Mutations of a nanobody designed against Caenorhabditis elegans profilin-1

Target, the actin-binding protein profilin-1 (pfn-1): MSGWNAYIDTMTAAAPSIKRCAIVGAADGSVWARTEADNVFKASEEELKTFVALFNDVTQVPAKGADIEGVHYVVPRTEESLIFGKKENTGFFAVKTKSAVLIAVYEGPNEVAAQVRKAVESMQTYLNNAGY

Starting binder, a 123-residue nanobody: QVQLQESGGGLVQPGGSLRLSCAASGFTFSTYDMYWVRQAPEKGLEWVSTISYSGSNTYYKDSVKGRFTVSRDNAKNTLYLQMNSLKPEDAAQYYCAKDYDIFTGYSSYFDYRGQGTQVTVSS

Computed backbone of the complex, before any changes:
Amino acid sequence: MSGWNAYIDTMTAAAPSIKRCAIVGAADGSVWARTEADNVFKASEEELKTFVALFNDVTQVPAKGADIEGVHYVVPRTEESLIFGKKENTGFFAVKTKSAVLIAVYEGPNEVAAQVRKAVESMQTYLNNAGY
Amino acid sequence: QVQLQESGGGLVQPGGSLRLSCAASGFTFSTYDMYWVRQAPEKGLEWVSTISYSGSNTYYKDSVKGRFTVSRDNAKNTLYLQMNSLKPEDAAQYYCAKDYDIFTGYSSYFDYRGQGTQVTVSS
């Protein structure tokens, strides 16, 4: 039914240290798909609306940090369409496409973070090329 | 220098079993997710299985679920693939990789591509 669930499955298989992830609408943070069941992605609609708005000016995000699932992350780095958040041995990568924001929360060392980033950026490229 | 050495392939009859090994050196194996991929004659590289750095999460291509089991021993820097109930369509050269992009089929080891290990299934 929702083809978007297949993209969730592909990202988690590509970077197996992703604990939770979601694809949300870039305009309003509405959830298109997310990890479910034992690993449900639990961000509220209001939190996601605030989160996706960070992409309106990513240069301001390092000074403020970012909140996802009620957790505050330090944001040591952003790029035009990417936000990296870090808290202890966990973190997130979020990337923006034409229509969506992909959010992946992970746990593990920096080498794992690199694989998570690669997975979300590959999906970002795929969705942009498909018109999303 | 990163090195991955596959072994354990061979000739089996349909329904048979093989256990592949991948010896890793030149990097901190225990901090990398690892991948099994395969290539049949005249076909592209195909993802088979993924295992997280700690071994706690595993993923499989649908056609091998329930038949293949990926595992790792971080103390021995070794990745394994237990293949049961082998079918003719599983015949391929099998490779391990430390950074494979499922979306594009790209791996930094694609240019480093060693011998791999051949799995042949024939009646």

The site comprised target residues T10 to S17, which run from a helix into a loop, and G108 to M123, which run from a loop into a helix. The binder's CDR2 gathered around target A13 and P16, while CDR1 and CDR3 each spanned both stretches.

All structures and binding changes described here were computed predictions, not experimental observations. Numbering is sequential along each chain, with no antibody scheme, and residues are the binder's unless labelled as the target's. Each step mutated the parent sequence, meaning the best design up to that point.

Step 1. The binder with Y to E at position 106, S to P at position 107 and Y to D at position 109 was predicted to grip the target less tightly. None of these CDR3 residues had made a steady target contact, and the mutant could not be placed with confidence. Proline and the added negative charges may have disturbed the loop. The mutations were discarded.

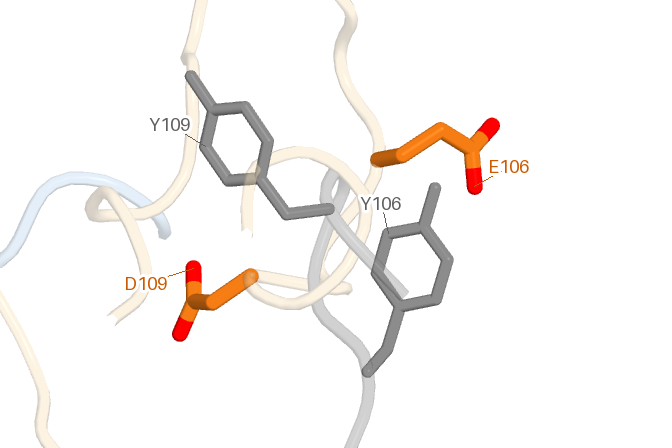
Y to D at position 109 and Y to E at position 106, with the old binder laid onto the new pose (old side chains gray, new ones orange, and target residues blue when near enough to draw, which none are here). The close-ups each come from a single predicted structure, whose polar contacts are dashed; a bond that most other predictions lack is treated as absent in the text.

Step 2. The model indicated that N to Y at position 57, Y to N at position 59 and D to H at position 101 weakened the interface. N57 had hydrogen-bonded to the backbone of target P16, Y59 had rested on target T12, A13 and P16, and D101 had hydrogen-bonded to target S122. Disrupting any of these could have mattered, but the new pose was too uncertain to tell. The parent sequence was retained.

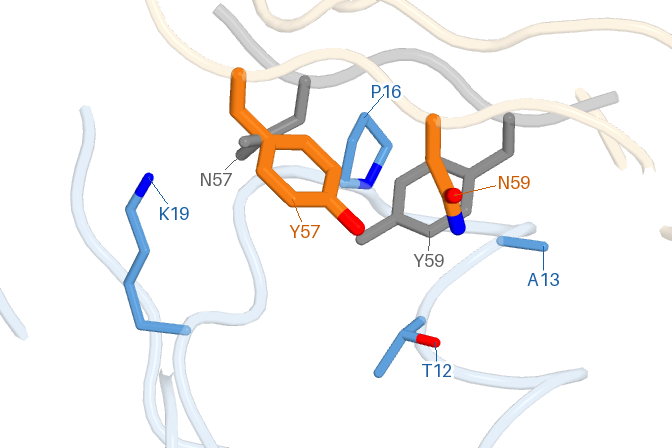
N to Y at position 57 and Y to N at position 59, with target T12, A13, P16 and K19.

Step 3. Following D to W at position 99, predicted binding was greatly enhanced. This CDR3 position exchanged a salt bridge to target K118 for packing against target Q115, K118 and A119. The broad indole ring probably gained more by covering this helix face, including the hydrocarbon stems of glutamine and lysine, than the charge pair had provided. The mutant became the parent sequence.

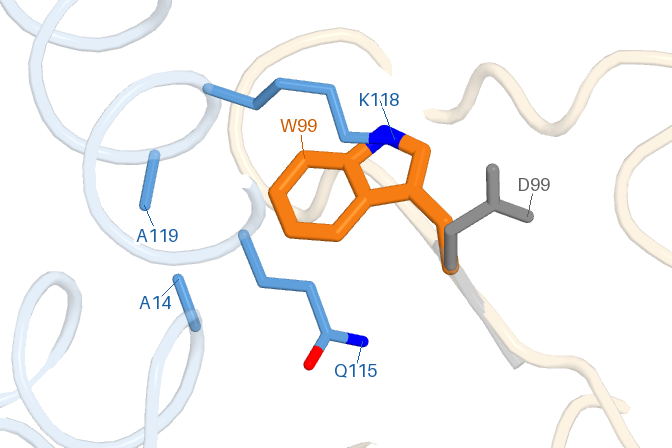
D to W at position 99, with target A14, Q115, K118 and A119.

Step 4. What T to V at position 31, Y to L at position 32, Y to V at position 35 and S to N at position 56 produced was much weaker predicted binding. In CDR1, T31 had touched target P109 and E111, Y32 had lain against target E111, and Y35 had hydrogen-bonded to the backbone of target A14. S56 in CDR2 had only grazed target K19. No reliable pose emerged, though valine's lack of a hydroxyl at position 35 offered one possible explanation. The set was dropped.

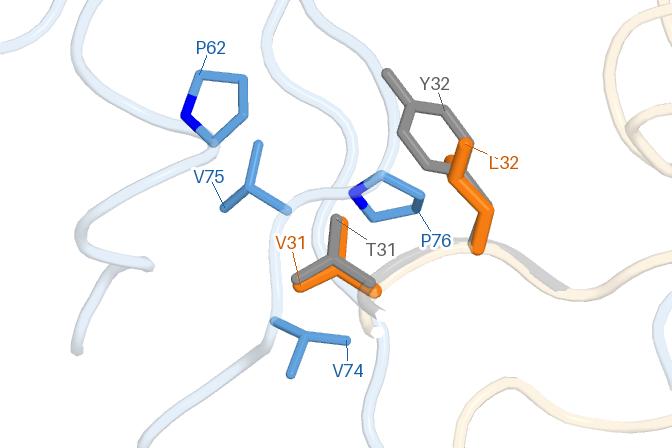
T to V at position 31 and Y to L at position 32, with the old binder laid onto the new pose and target P62, V74, V75 and P76.

Step 5. The form with N to I at position 57, Y to Q at position 59 and I to K at position 102 was predicted to grip far less tightly. Its placement was uncertain. The mutations removed the amide that had bonded to target P16 and the aromatic ring beside it, and put a charge where I102 had met target T10, A13 and A14. That largely nonpolar patch would plausibly disfavor lysine, but the effects were not separated. None was kept.

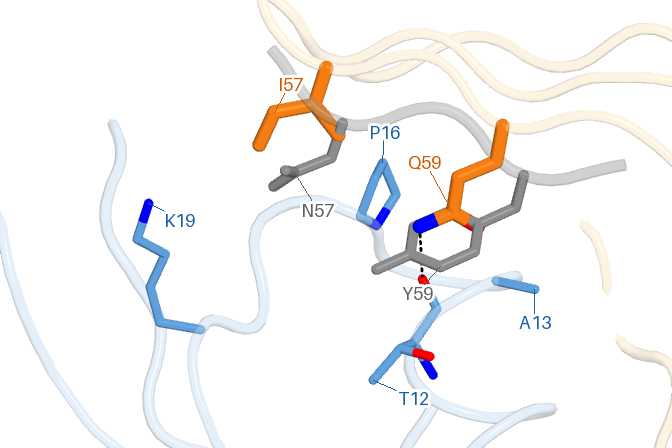
Y to Q at position 59 and N to I at position 57, with target T12, A13, P16 and K19.

Step 6. According to the model, F to L at position 103, S to F at position 107, S to G at position 108 and Y to E at position 109 strengthened the interface. Like the phenylalanine, L103 lay against target T10, S122 and M123, but it reached target Y126 instead of M11. The other three CDR3 positions had no lasting target contact before or after. Either packing or loop shape could have been responsible, and all four mutations were carried forward.

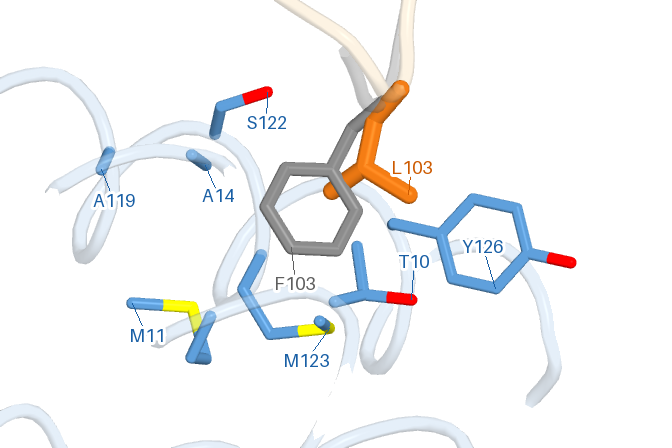
F to L at position 103, with target T10, M11, A14, A119, S122, M123 and Y126.

Step 7. Following Y to Q at position 32, N to F at position 57 and W to Y at position 99, computed binding was sharply reduced. Q32 traded packing against target E111 and Q115 for a hydrogen bond to the latter. F57 met target K19, giving up the bond and packing at target P16. Y99 covered target K118 but no longer Q115 or A119. New contacts from D33, Y35 and I102 apparently did not compensate, and the parent sequence stood.

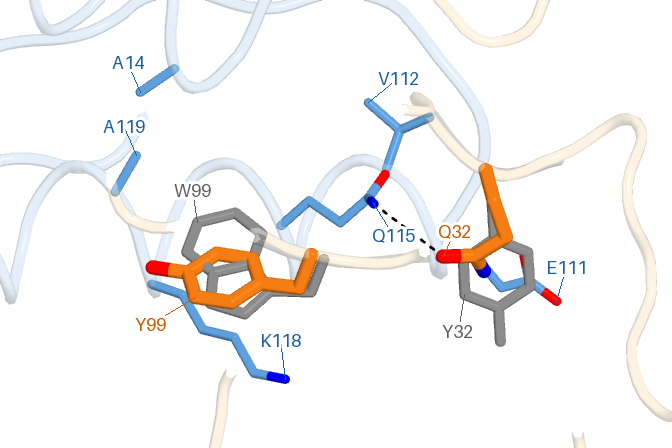
W to Y at position 99 and Y to Q at position 32, with target A14, E111, V112, Q115, K118 and A119.

Step 8. Together, Y to T at position 53, W to Q at position 99 and I to L at position 102 produced far weaker predicted binding. Y53 in CDR2 had covered target S17, G108, P109 and V112, W99 the helix around target K118, and I102 target A13 and A14. Removing two large aromatic surfaces was a plausible cause, although the mutant's pose was unreliable. The mutations were discarded.

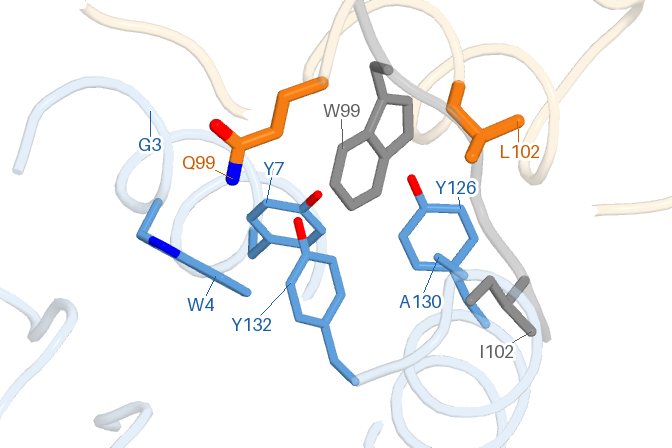
W to Q at position 99 and I to L at position 102, with the old binder laid onto the new pose and target G3, W4, Y7, Y126, A130 and Y132.

Step 9. The binder carrying S to T at position 54, Y to K at position 106 and Y to S at position 112 was predicted to grip more tightly. These CDR2 and CDR3 positions made no steady target contact in either form, so contacts did not explain the gain. All three mutations entered the parent sequence.

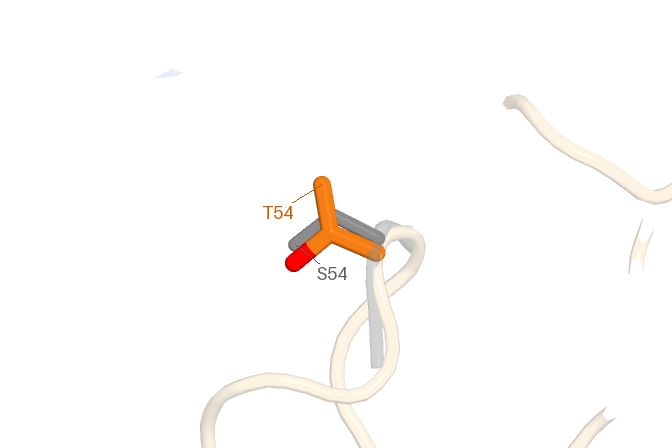
S to T at position 54, with no target residue near enough to draw.

Step 10. In the model, I to L at position 102 and K to S at position 106 left the interface about as strong. L102 touched target A13 and A14 as isoleucine had, suggesting that either aliphatic shape fitted, and position 106 stayed out of steady contact. E109 gained a salt bridge to target K118, while Y32 lost its packing against target Q115. The parent sequence was retained.

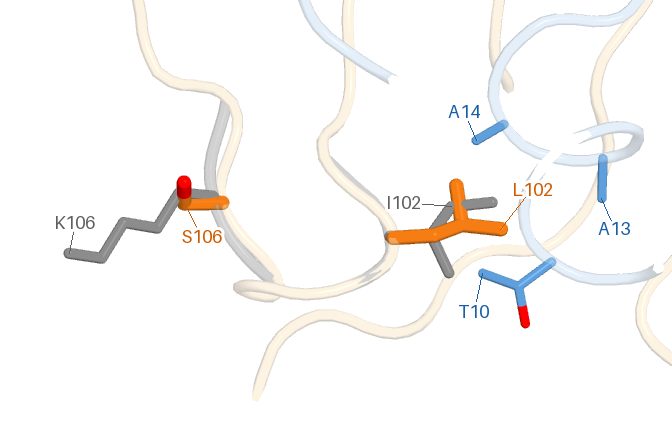
I to L at position 102 and K to S at position 106, with target T10, A13 and A14.

Step 11. Following K to S at position 106 and D to Q at position 111, predicted binding was essentially unaltered. Neither CDR3 position engaged the target steadily, before or after. The salt bridge from E109 to target K118 appeared again without a net benefit, and the mutations were not adopted.

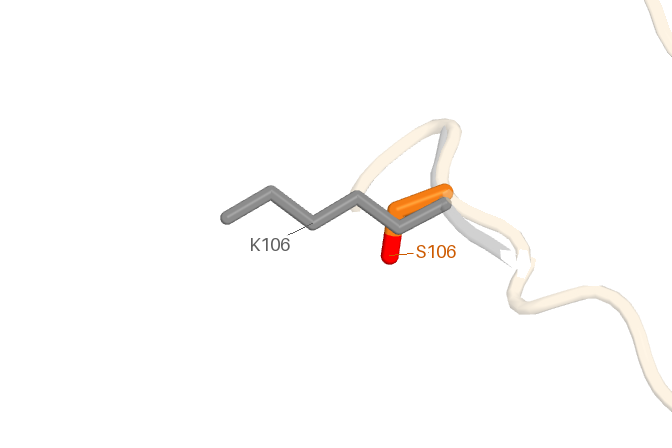
K to S at position 106, with no target residue near enough to draw.

Step 12. What D to P at position 101 and K to S at position 106 produced was much weaker modelled binding. The hydrogen bond from position 101 to target S122 disappeared, and Y32, W99 and I102 lost contact with target Q115, A119 and A13, respectively, although other contacts formed. Since S106 had been tolerated in steps 10 and 11, proline was the likelier cause, perhaps also by reshaping CDR3, but it was not tested alone. The parent sequence stood.

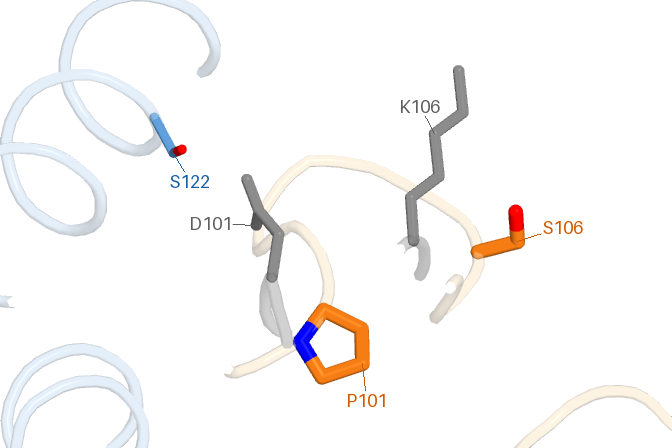
D to P at position 101 and K to S at position 106, with target S122.

Step 13. The form with Y to L at position 100 and K to S at position 106 was predicted to hold the target far less tightly. Neither position had steady target contact in either form, yet Y32 lost target Q115, which D33 now packed against, and W99 lost target A119. The Y100 ring may have braced its neighbors within the binder. The pair was dropped.

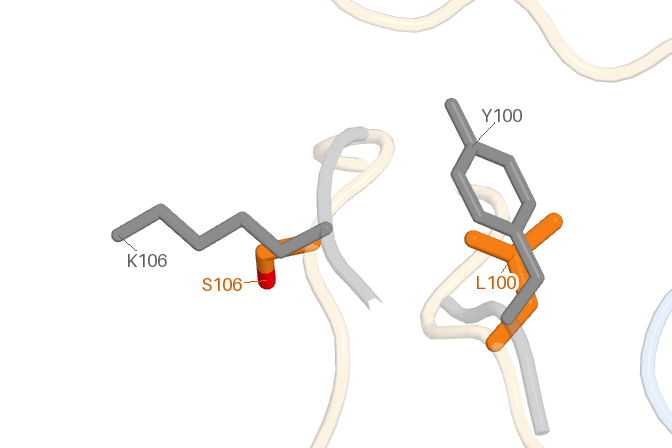
Y to L at position 100 and K to S at position 106, with no target residue near enough to draw.

Step 14. The model indicated that T to K at position 58, L to F at position 103 and K to S at position 106 left interface strength roughly unchanged. F103 matched leucine's contacts with target T10, S122, M123 and Y126, and the other two positions still made no steady ones. This suggested that leucine alone had not accounted for the gain in step 6. The parent sequence was retained.

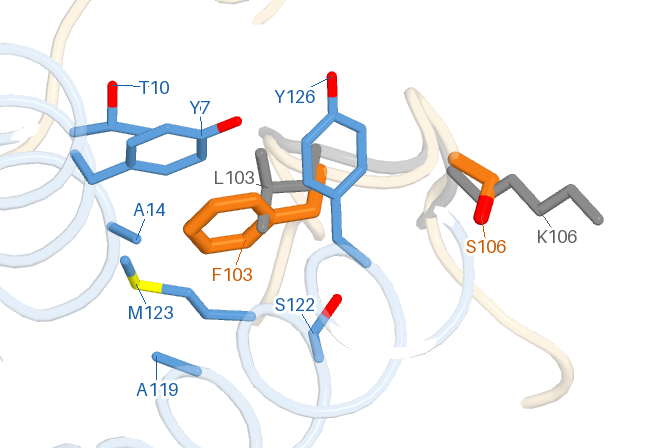
L to F at position 103 and K to S at position 106, with target Y7, T10, A14, A119, S122, M123 and Y126.

The best design combined the mutations of steps 3, 6 and 9 and was predicted to bind far better than the starting nanobody: QVQLQESGGGLVQPGGSLRLSCAASGFTFSTYDMYWVRQAPEKGLEWVSTISYTGSNTYYKDSVKGRFTVSRDNAKNTLYLQMNSLKPEDAAQYYCAKWYDILTGKFGEFDSRGQGTQVTVSS

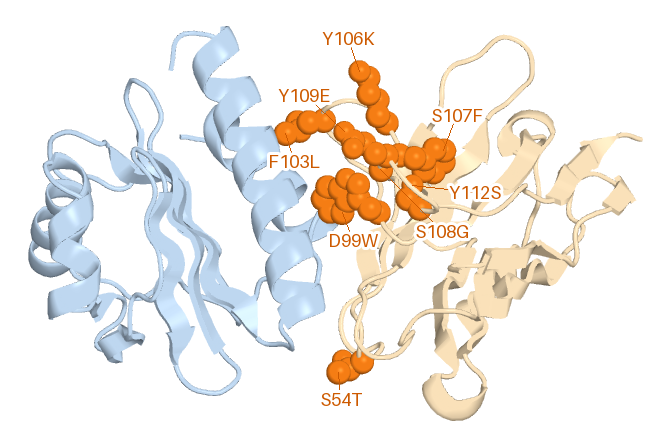
The final complex, with the target pale blue, the binder pale orange and side chains that differ from the start as orange spheres.

Overall, the predictions favored hydrophobic cover of the target's helices: tryptophan at position 99, the only mutation tested alone, with isoleucine or leucine at 102 and leucine or phenylalanine at 103. The favored designs also kept aromatic packing from Y32, Y53 and Y59, and hydrogen bonds from Y35, N57 and D101 to target A14, P16 and S122, respectively. At target K118, packing appeared more valuable than a salt bridge. On the less certain evidence of combined mutations, the predictions argued against shrinking W99 or those tyrosines, replacing N57 with a hydrophobic or aromatic residue, placing lysine at 102 or proline at 101, and removing the ring of Y100, even though it had no steady contact with the target.